Client: The target is the phage gp6-like head-tail connector protein from Sphingomonas.

Target sequence: MAEIVSLATAREWLKVDDEISDSLLQSLISTAVQFVADYMERPLTGERGWPDGQLPPPVVHGIRVALIDLFNNPEDPFSNLTALTALVGPYSRPSVG

Starting nanobody: EVQLVESGGGVVQPGGSLRLSCAASGFTVSSYLMSWVRQAPGKGPEWVSSIVGRRAYTYYADSVKGRFTISRDNSKNTLYLQMNSLRPEDTALYYCAREDNRDGKYERKSSQGTLVTVSS

In silico complex, binder last:
């Protein structure tokens, strides 16, 4: 199963290179991805997520927004969710009905 | 000096519970992203849970959601992981980590780890 956000992609998004370790970066990625999944009230990966990790582009951009916010504002992340809501809202918790 | 000292590991039967503690010194836990990470024998590290921000936002890997609870007690500067409904696949070395990404200083400081063994 493909990774939702590779270390290389995250480095491009954050404009960092080898000054951040893989382990620290992976923790940031994992936290941001899970925040978006929780916000959308649905899993993004695995059996109940999108097939083959092929997320809608707006959800991918939502993860980017969340990761950048966590990276730049670790003491008070996710305080303004207007952009995130606009990006991932249409894909959040499916209307089963 | 930044230090993280964990405790609470041990041997428990499937379905049992354990509470891990991680006492921090040299920094304030509420000022950093704090994580629990585990490493099972022969496998790489696996992120388990994080707590971040002044509002104590919590996040969990899908494999532990609903069974594990991360928390912190700022008056004791201590991080906790309550592990319920334990399964054999939860057997691993568990350690806590401070994830420092402030001011371009990208460092993880980790505890040494405490072994959790879930077996009948």
């Amino acid at each position: 199963m493909a990774e939702i956000v590779s270390l290389a992609t995250a480095r491009e998004w954050l404009k960092v290179d080898d000054e951040i370790s893989d382990s620290l970066l992976q923790s940031l990625i994992s936290t941001a991805v899970q925040f978006v999944a929780d916000y959308m009230e649905r899993p993004l990966t695995g059996e109940r997520g999108w097939p083959d990790g092929q997320l809608p582009p707006p959800v991918v951009h939502g993860i980017r927004v969340a990761l950048i916010d966590l990276f730049n504002n670790p003491e008070d992340p996710f305080s303004n969710l207007t952009a995130l809501t606009a990006l991932v809202g249409p894909y959040s918790r499916p209307s089963v009905g | 000096e930044v230090q993280l000292v964990e405790s609470g590991g041990g041997v428990v039967q499937p379905g049992g519970s354990l509470r891990l503690s991680c006492a921090a010194s040299g920094f304030t836990v509420s000022s950093y992203l704090m994580s629990w990470v585990r490493q099972a024998p022969g496998k790489g590290p696996e992120w388990v849970s994080s707590i971040v921000g002044r509002r104590a936002y919590t996040y969990y890997a899908d494999s532990v959601k609903g069974r594990f609870t991360i928390s912190r007690d700022n008056s004791k500067n201590t991080l906790y992981l309550q592990m319920n409904s334990l399964r054999p696949e939860d057997t691993a070395l568990y350690y806590c980590a401070r994830e420092d990404n402030r001011d371009g200083k990208y460092e993880r400081k980790s505890s040494q780890g405490t072994l959790v063994t879930v077996s009948s």

Consultant: Every structure and binding effect here is a computational prediction, with no measurement behind it.

Client: True or false: S50T, V52W and E107Y would cost the nanobody some binding.

Consultant: True, a large loss is predicted. Binder S50 hydrogen-bonds to target T31, and V52 rests against target P77. The mutant has no reliable pose, but tryptophan may be too bulky there. The starting design remains the template, our best so far.

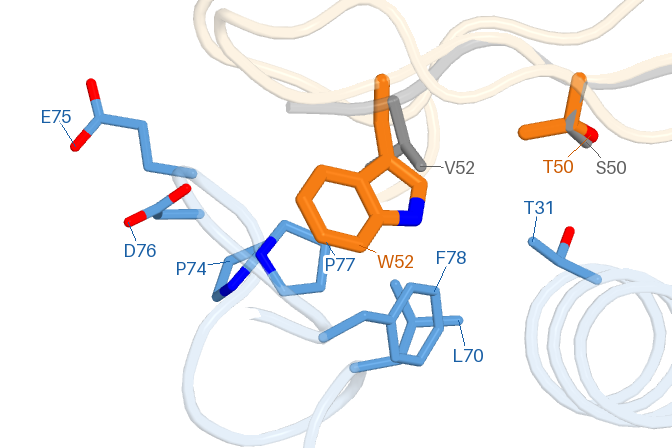
V52W and S50T overlaid on the template pose near target T31 and P77, with old side chains gray, new ones orange and target residues blue. In every panel, a dashed line is a polar contact in that particular model; the text follows the consensus of the predictions, so the two can differ.

Client: What's the likely effect of N101R, G104W and E107Q?

Consultant: Likely a gain in predicted binding, so this becomes the template. Position 101 gives up its hydrogen bond to target F71's backbone, while W104 settles against that residue and binder V52 adds target L70 and P74. More nonpolar contact may explain it, though no single replacement can take the credit.

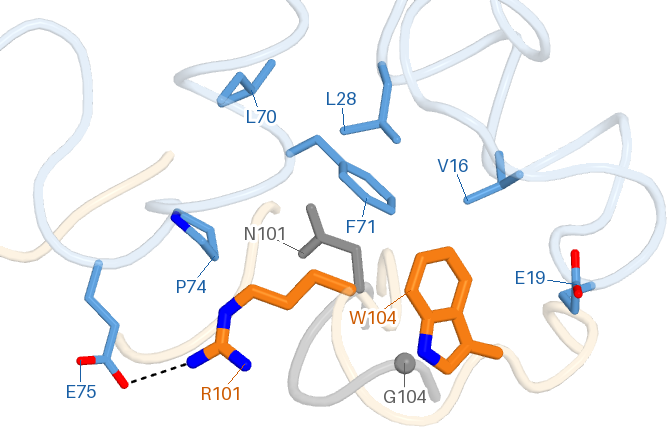
N101R and G104W near target L70, F71 and P74.

Client: Suppose someone swaps in G53H. Is that an upgrade?

Consultant: No, a steep predicted downgrade. Binder G53 makes a backbone-to-backbone hydrogen bond with target P74, and the mutant has no dependable placement. So close an approach probably leaves no room for histidine.

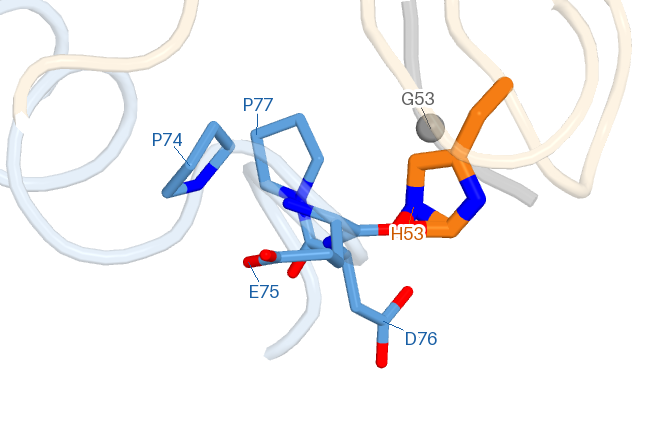
G53H beside target P74 and E75.

Client: Do L33F and R108F leave binding unchanged?

Consultant: No, predicted binding goes down. Binder L33 lies against target T31 and L70, while R108 has no lasting contact. A rigid ring may fit poorly at 33, but the mutant's pose is uncertain and either replacement could matter.

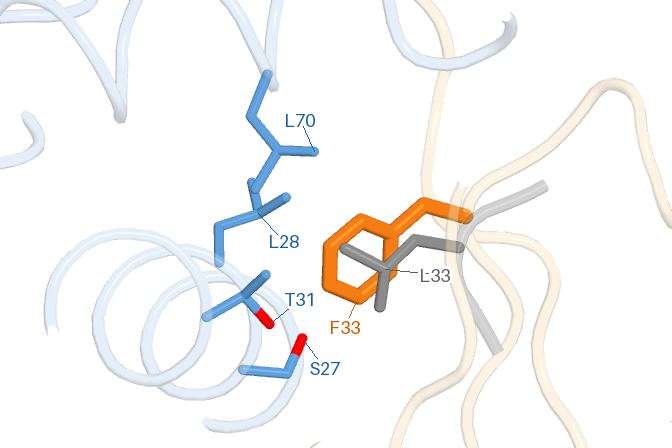
L33F near target T31 and L70.

Client: True or false: L33F, D100V and D103G would cost some binding.

Consultant: True, the predicted loss is large, with no settled pose. Binder D100 only grazes target L24, and D103 has no steady partner. Phenylalanine at 33 is again a suspect, though not isolated.

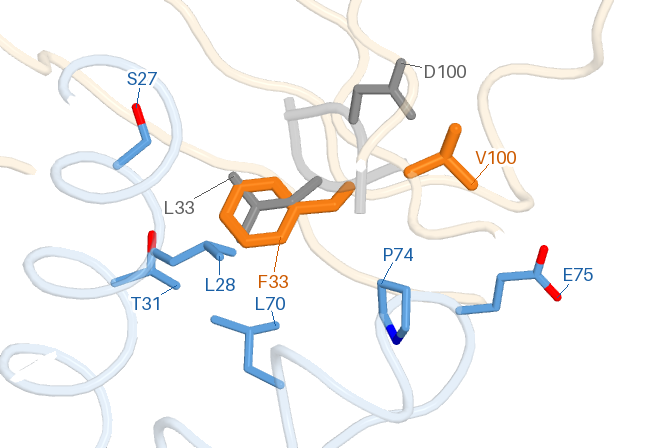
L33F and D100V with target L28, T31 and L70.

Client: What should I expect from D100V and Y106S?

Consultant: A large predicted gain, making this the template. Where aspartate skims target L24, valine nestles among target I20, L24 and F71, a greasy patch that plausibly prefers it to a charge. Binder R102 also gains hydrogen bonds to target F71 and N72. Position 106 has no steady contact before or after.

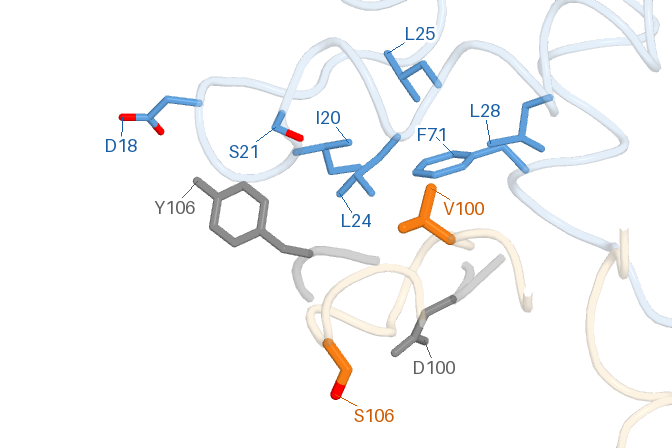
D100V and Y106S with target I20, L24 and F71.

Client: Would swapping in S30I, V52F and R101N be an upgrade?

Consultant: No, a major predicted downgrade, without a reliable pose. Binder V52 fits against target L70, P74 and P77, where phenylalanine may be crowded. Asparagine also cannot keep R101's salt bridge to target E75.

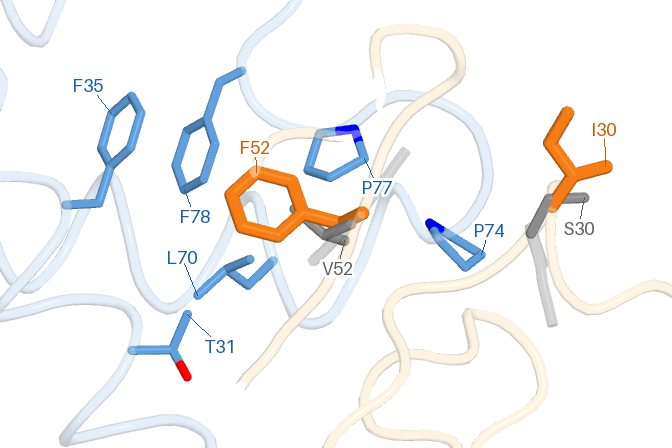
V52F and S30I with target L70, P74 and P77.

Client: Is binding unchanged by R101I and R108L?

Consultant: No, modelled binding falls sharply. In the template, R101 touches target P74 and pairs with target E75, while R108 leans on target L24. The mutant cannot be placed with confidence, but losing the charge pair may contribute.

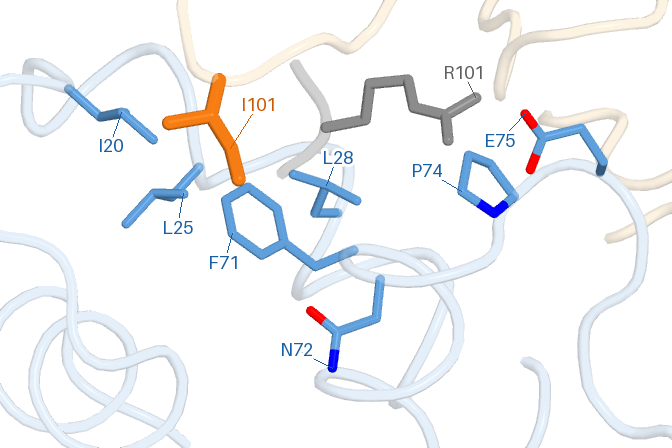
R101I overlaid on the template pose near target P74 and E75.

Client: True or false: V100S would weaken binding.

Consultant: True, and heavily, in the prediction. Serine merely brushes target F71 and loses target I20 and L24. Binder R101 also loses its salt bridge, and R102 its backbone bond to target F71. This lone replacement suggests that valine's nonpolar packing steadies the surrounding loop.

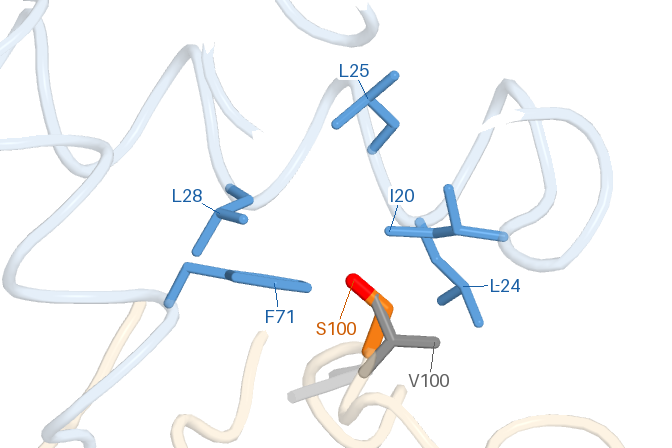
V100S beside target I20, L24 and F71.

Client: What's the likely effect of S35R and R101Q?

Consultant: Likely a large loss, with no trustworthy pose predicted. Binder S35 just reaches target S27, so arginine may crowd that helix. Glutamine at 101 meanwhile lacks the charge that pairs with target E75.

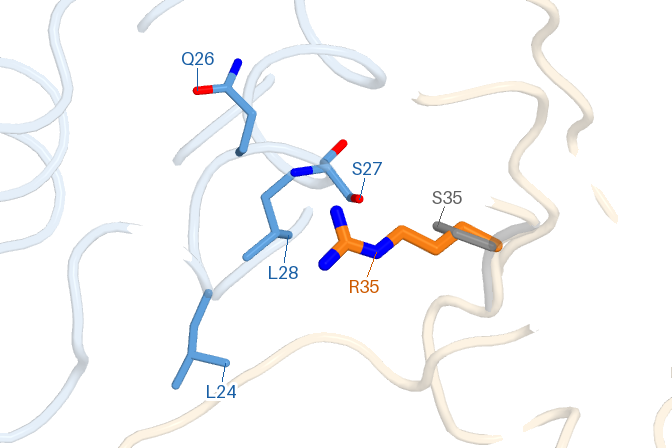
S35R overlaid on the template pose near target L24 and S27.

Client: Suppose L33R and R101Y go in. Would that improve binding?

Consultant: No, a severe downgrade is predicted, and the pose is unresolved. Arginine would bring a charge to leucine's spot against target T31 and L70, while tyrosine forfeits the salt bridge to target E75. Either could be responsible.

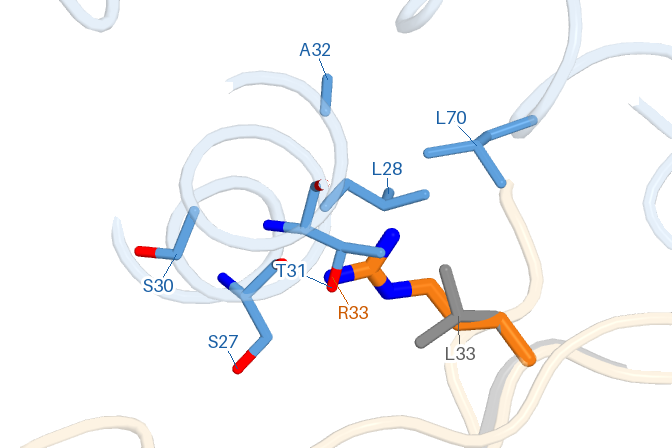
L33R overlaid on the template pose near target T31 and L70.

Client: Do R55N and R102M leave binding as it is?

Consultant: No, predicted binding drops a long way. Binder R55 pairs with target D76, and R102 hydrogen-bonds to target N72 and the backbones of target L14 and F71. No firm pose emerges, but removing both arginines probably dismantles much of this polar network.

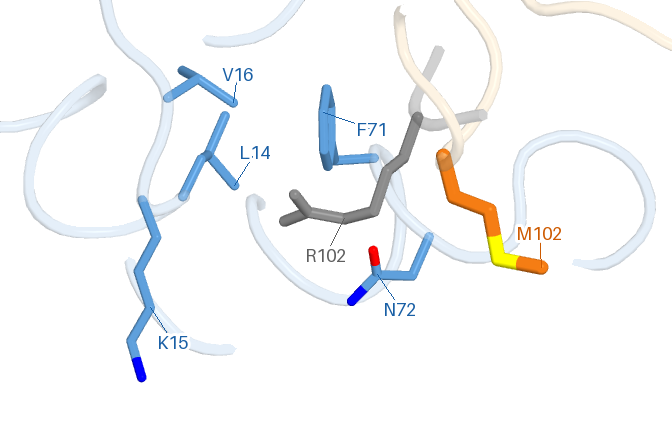
R102M near target L14, F71 and N72.

Client: True or false: V52R would cost binding.

Consultant: True, a large loss is computed, leaving no convincing pose. Valine's neighbors, target L70, P74 and P77, are all nonpolar. As with the mutants carrying tryptophan or phenylalanine here, size is a plausible problem, now compounded by charge.

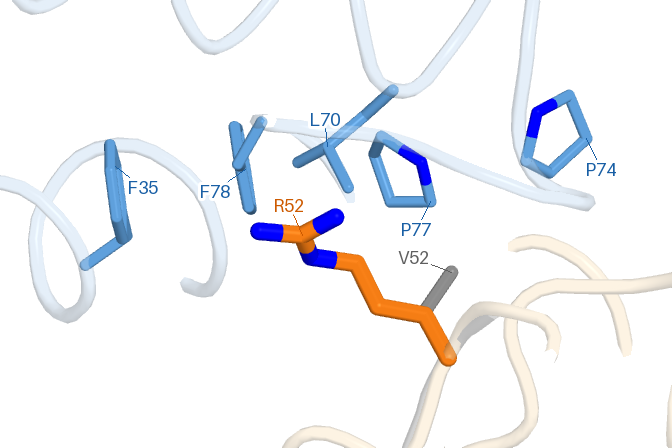
V52R overlaid on the template pose near target L70, P74 and P77.

Client: What are S31M, T58K and R101K likely to do?

Consultant: They bring a large predicted loss. M31 gains packing against target E75, and K58 finds no steady partner. K101 leaves target P74 and E75 for N72, while binder R102 loses hydrogen bonds and V100 loses target I20. Positive charge alone may not suffice at 101, though the other replacements cloud that inference.

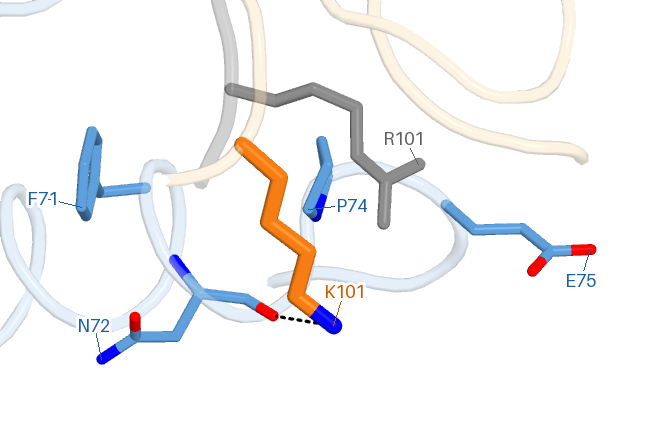
R101K near target N72, P74 and E75.

Client: Suppose someone swaps in L33M. Is that an upgrade?

Consultant: Yes, a predicted upgrade, and the new template. Methionine keeps leucine's contacts with target T31 and L70 and also reaches target L28, while binder W47 adds target T31. A flexible, unbranched nonpolar chain may fit where a ring or a charge does not.

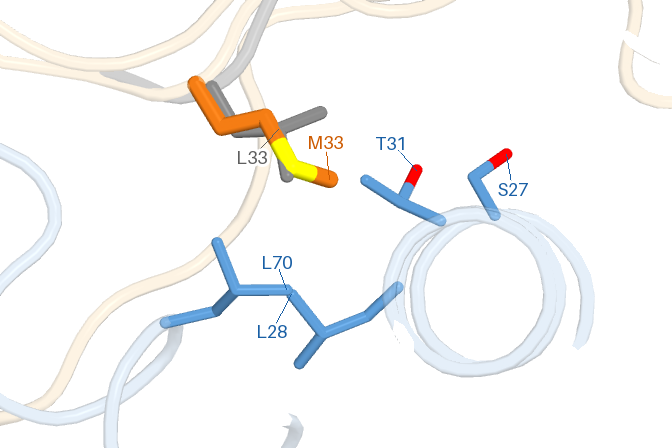
L33M beside target L28, T31 and L70.

Client: Do S31H and G53Y leave binding unchanged?

Consultant: No, expected binding falls steeply, and the pose is uncertain. Binder S31 only grazes target P74 and E75, while G53 bonds to target P74's backbone. Tyrosine probably obstructs that approach, as histidine at 53 seems to.

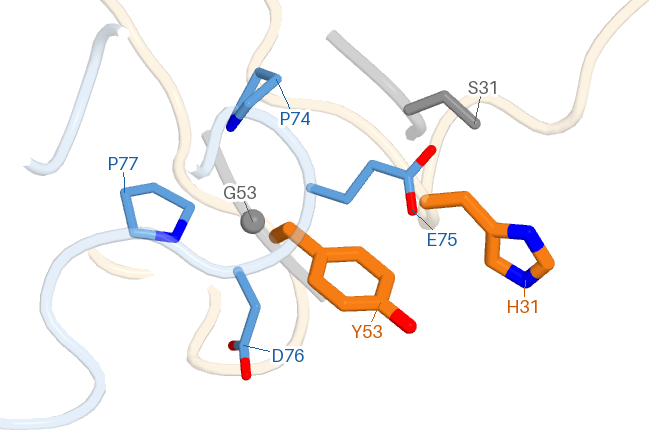
G53Y and S31H near target P74 and E75.

Client: Which design is best overall?

Consultant: The one carrying L33M, D100V, N101R, G104W, Y106S and E107Q, which is predicted to bind far better than the start.

Its sequence: EVQLVESGGGVVQPGGSLRLSCAASGFTVSSYMMSWVRQAPGKGPEWVSSIVGRRAYTYYADSVKGRFTISRDNSKNTLYLQMNSLRPEDTALYYCAREVRRDWKSQRKSSQGTLVTVSS

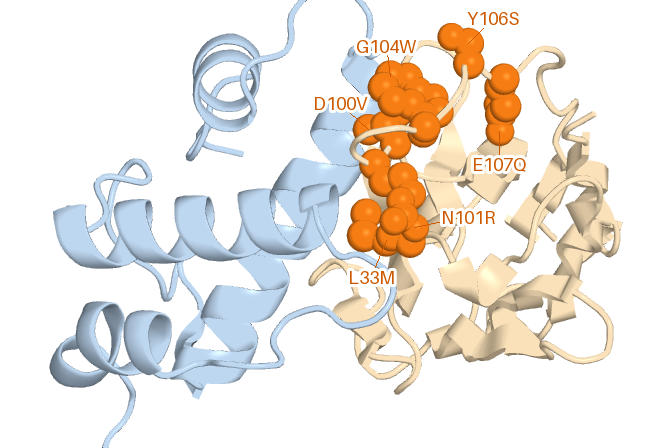
The final complex, with the target pale blue, the binder pale orange and side chains that differ from the start as orange spheres.

Client: So what does this target want from a binder?

Consultant: The predictions favor well-fitted nonpolar side chains: valine at 100 against target I20, L24 and F71, methionine at 33 against target L28, T31 and L70, and a compact valine at 52 against target L70, P74 and P77. Glycine at 53 appears to let the backbones meet.

They also favor arginines, with binder R54 and R55 pairing with target D76, R101 with target E75, and R102 hydrogen-bonding to target L14, F71 and N72, although none is changed alone. Binder W47, Y57, Y59 and W104 supply aromatic packing, S50 bonds to target T31, and K65 pairs with target D38.

The predictions argue against bulk at 52 or 53 and against serine or aspartate at 100. More tentatively, they disfavor a ring or charge at 33 and giving up the arginines at 55, 101 and 102.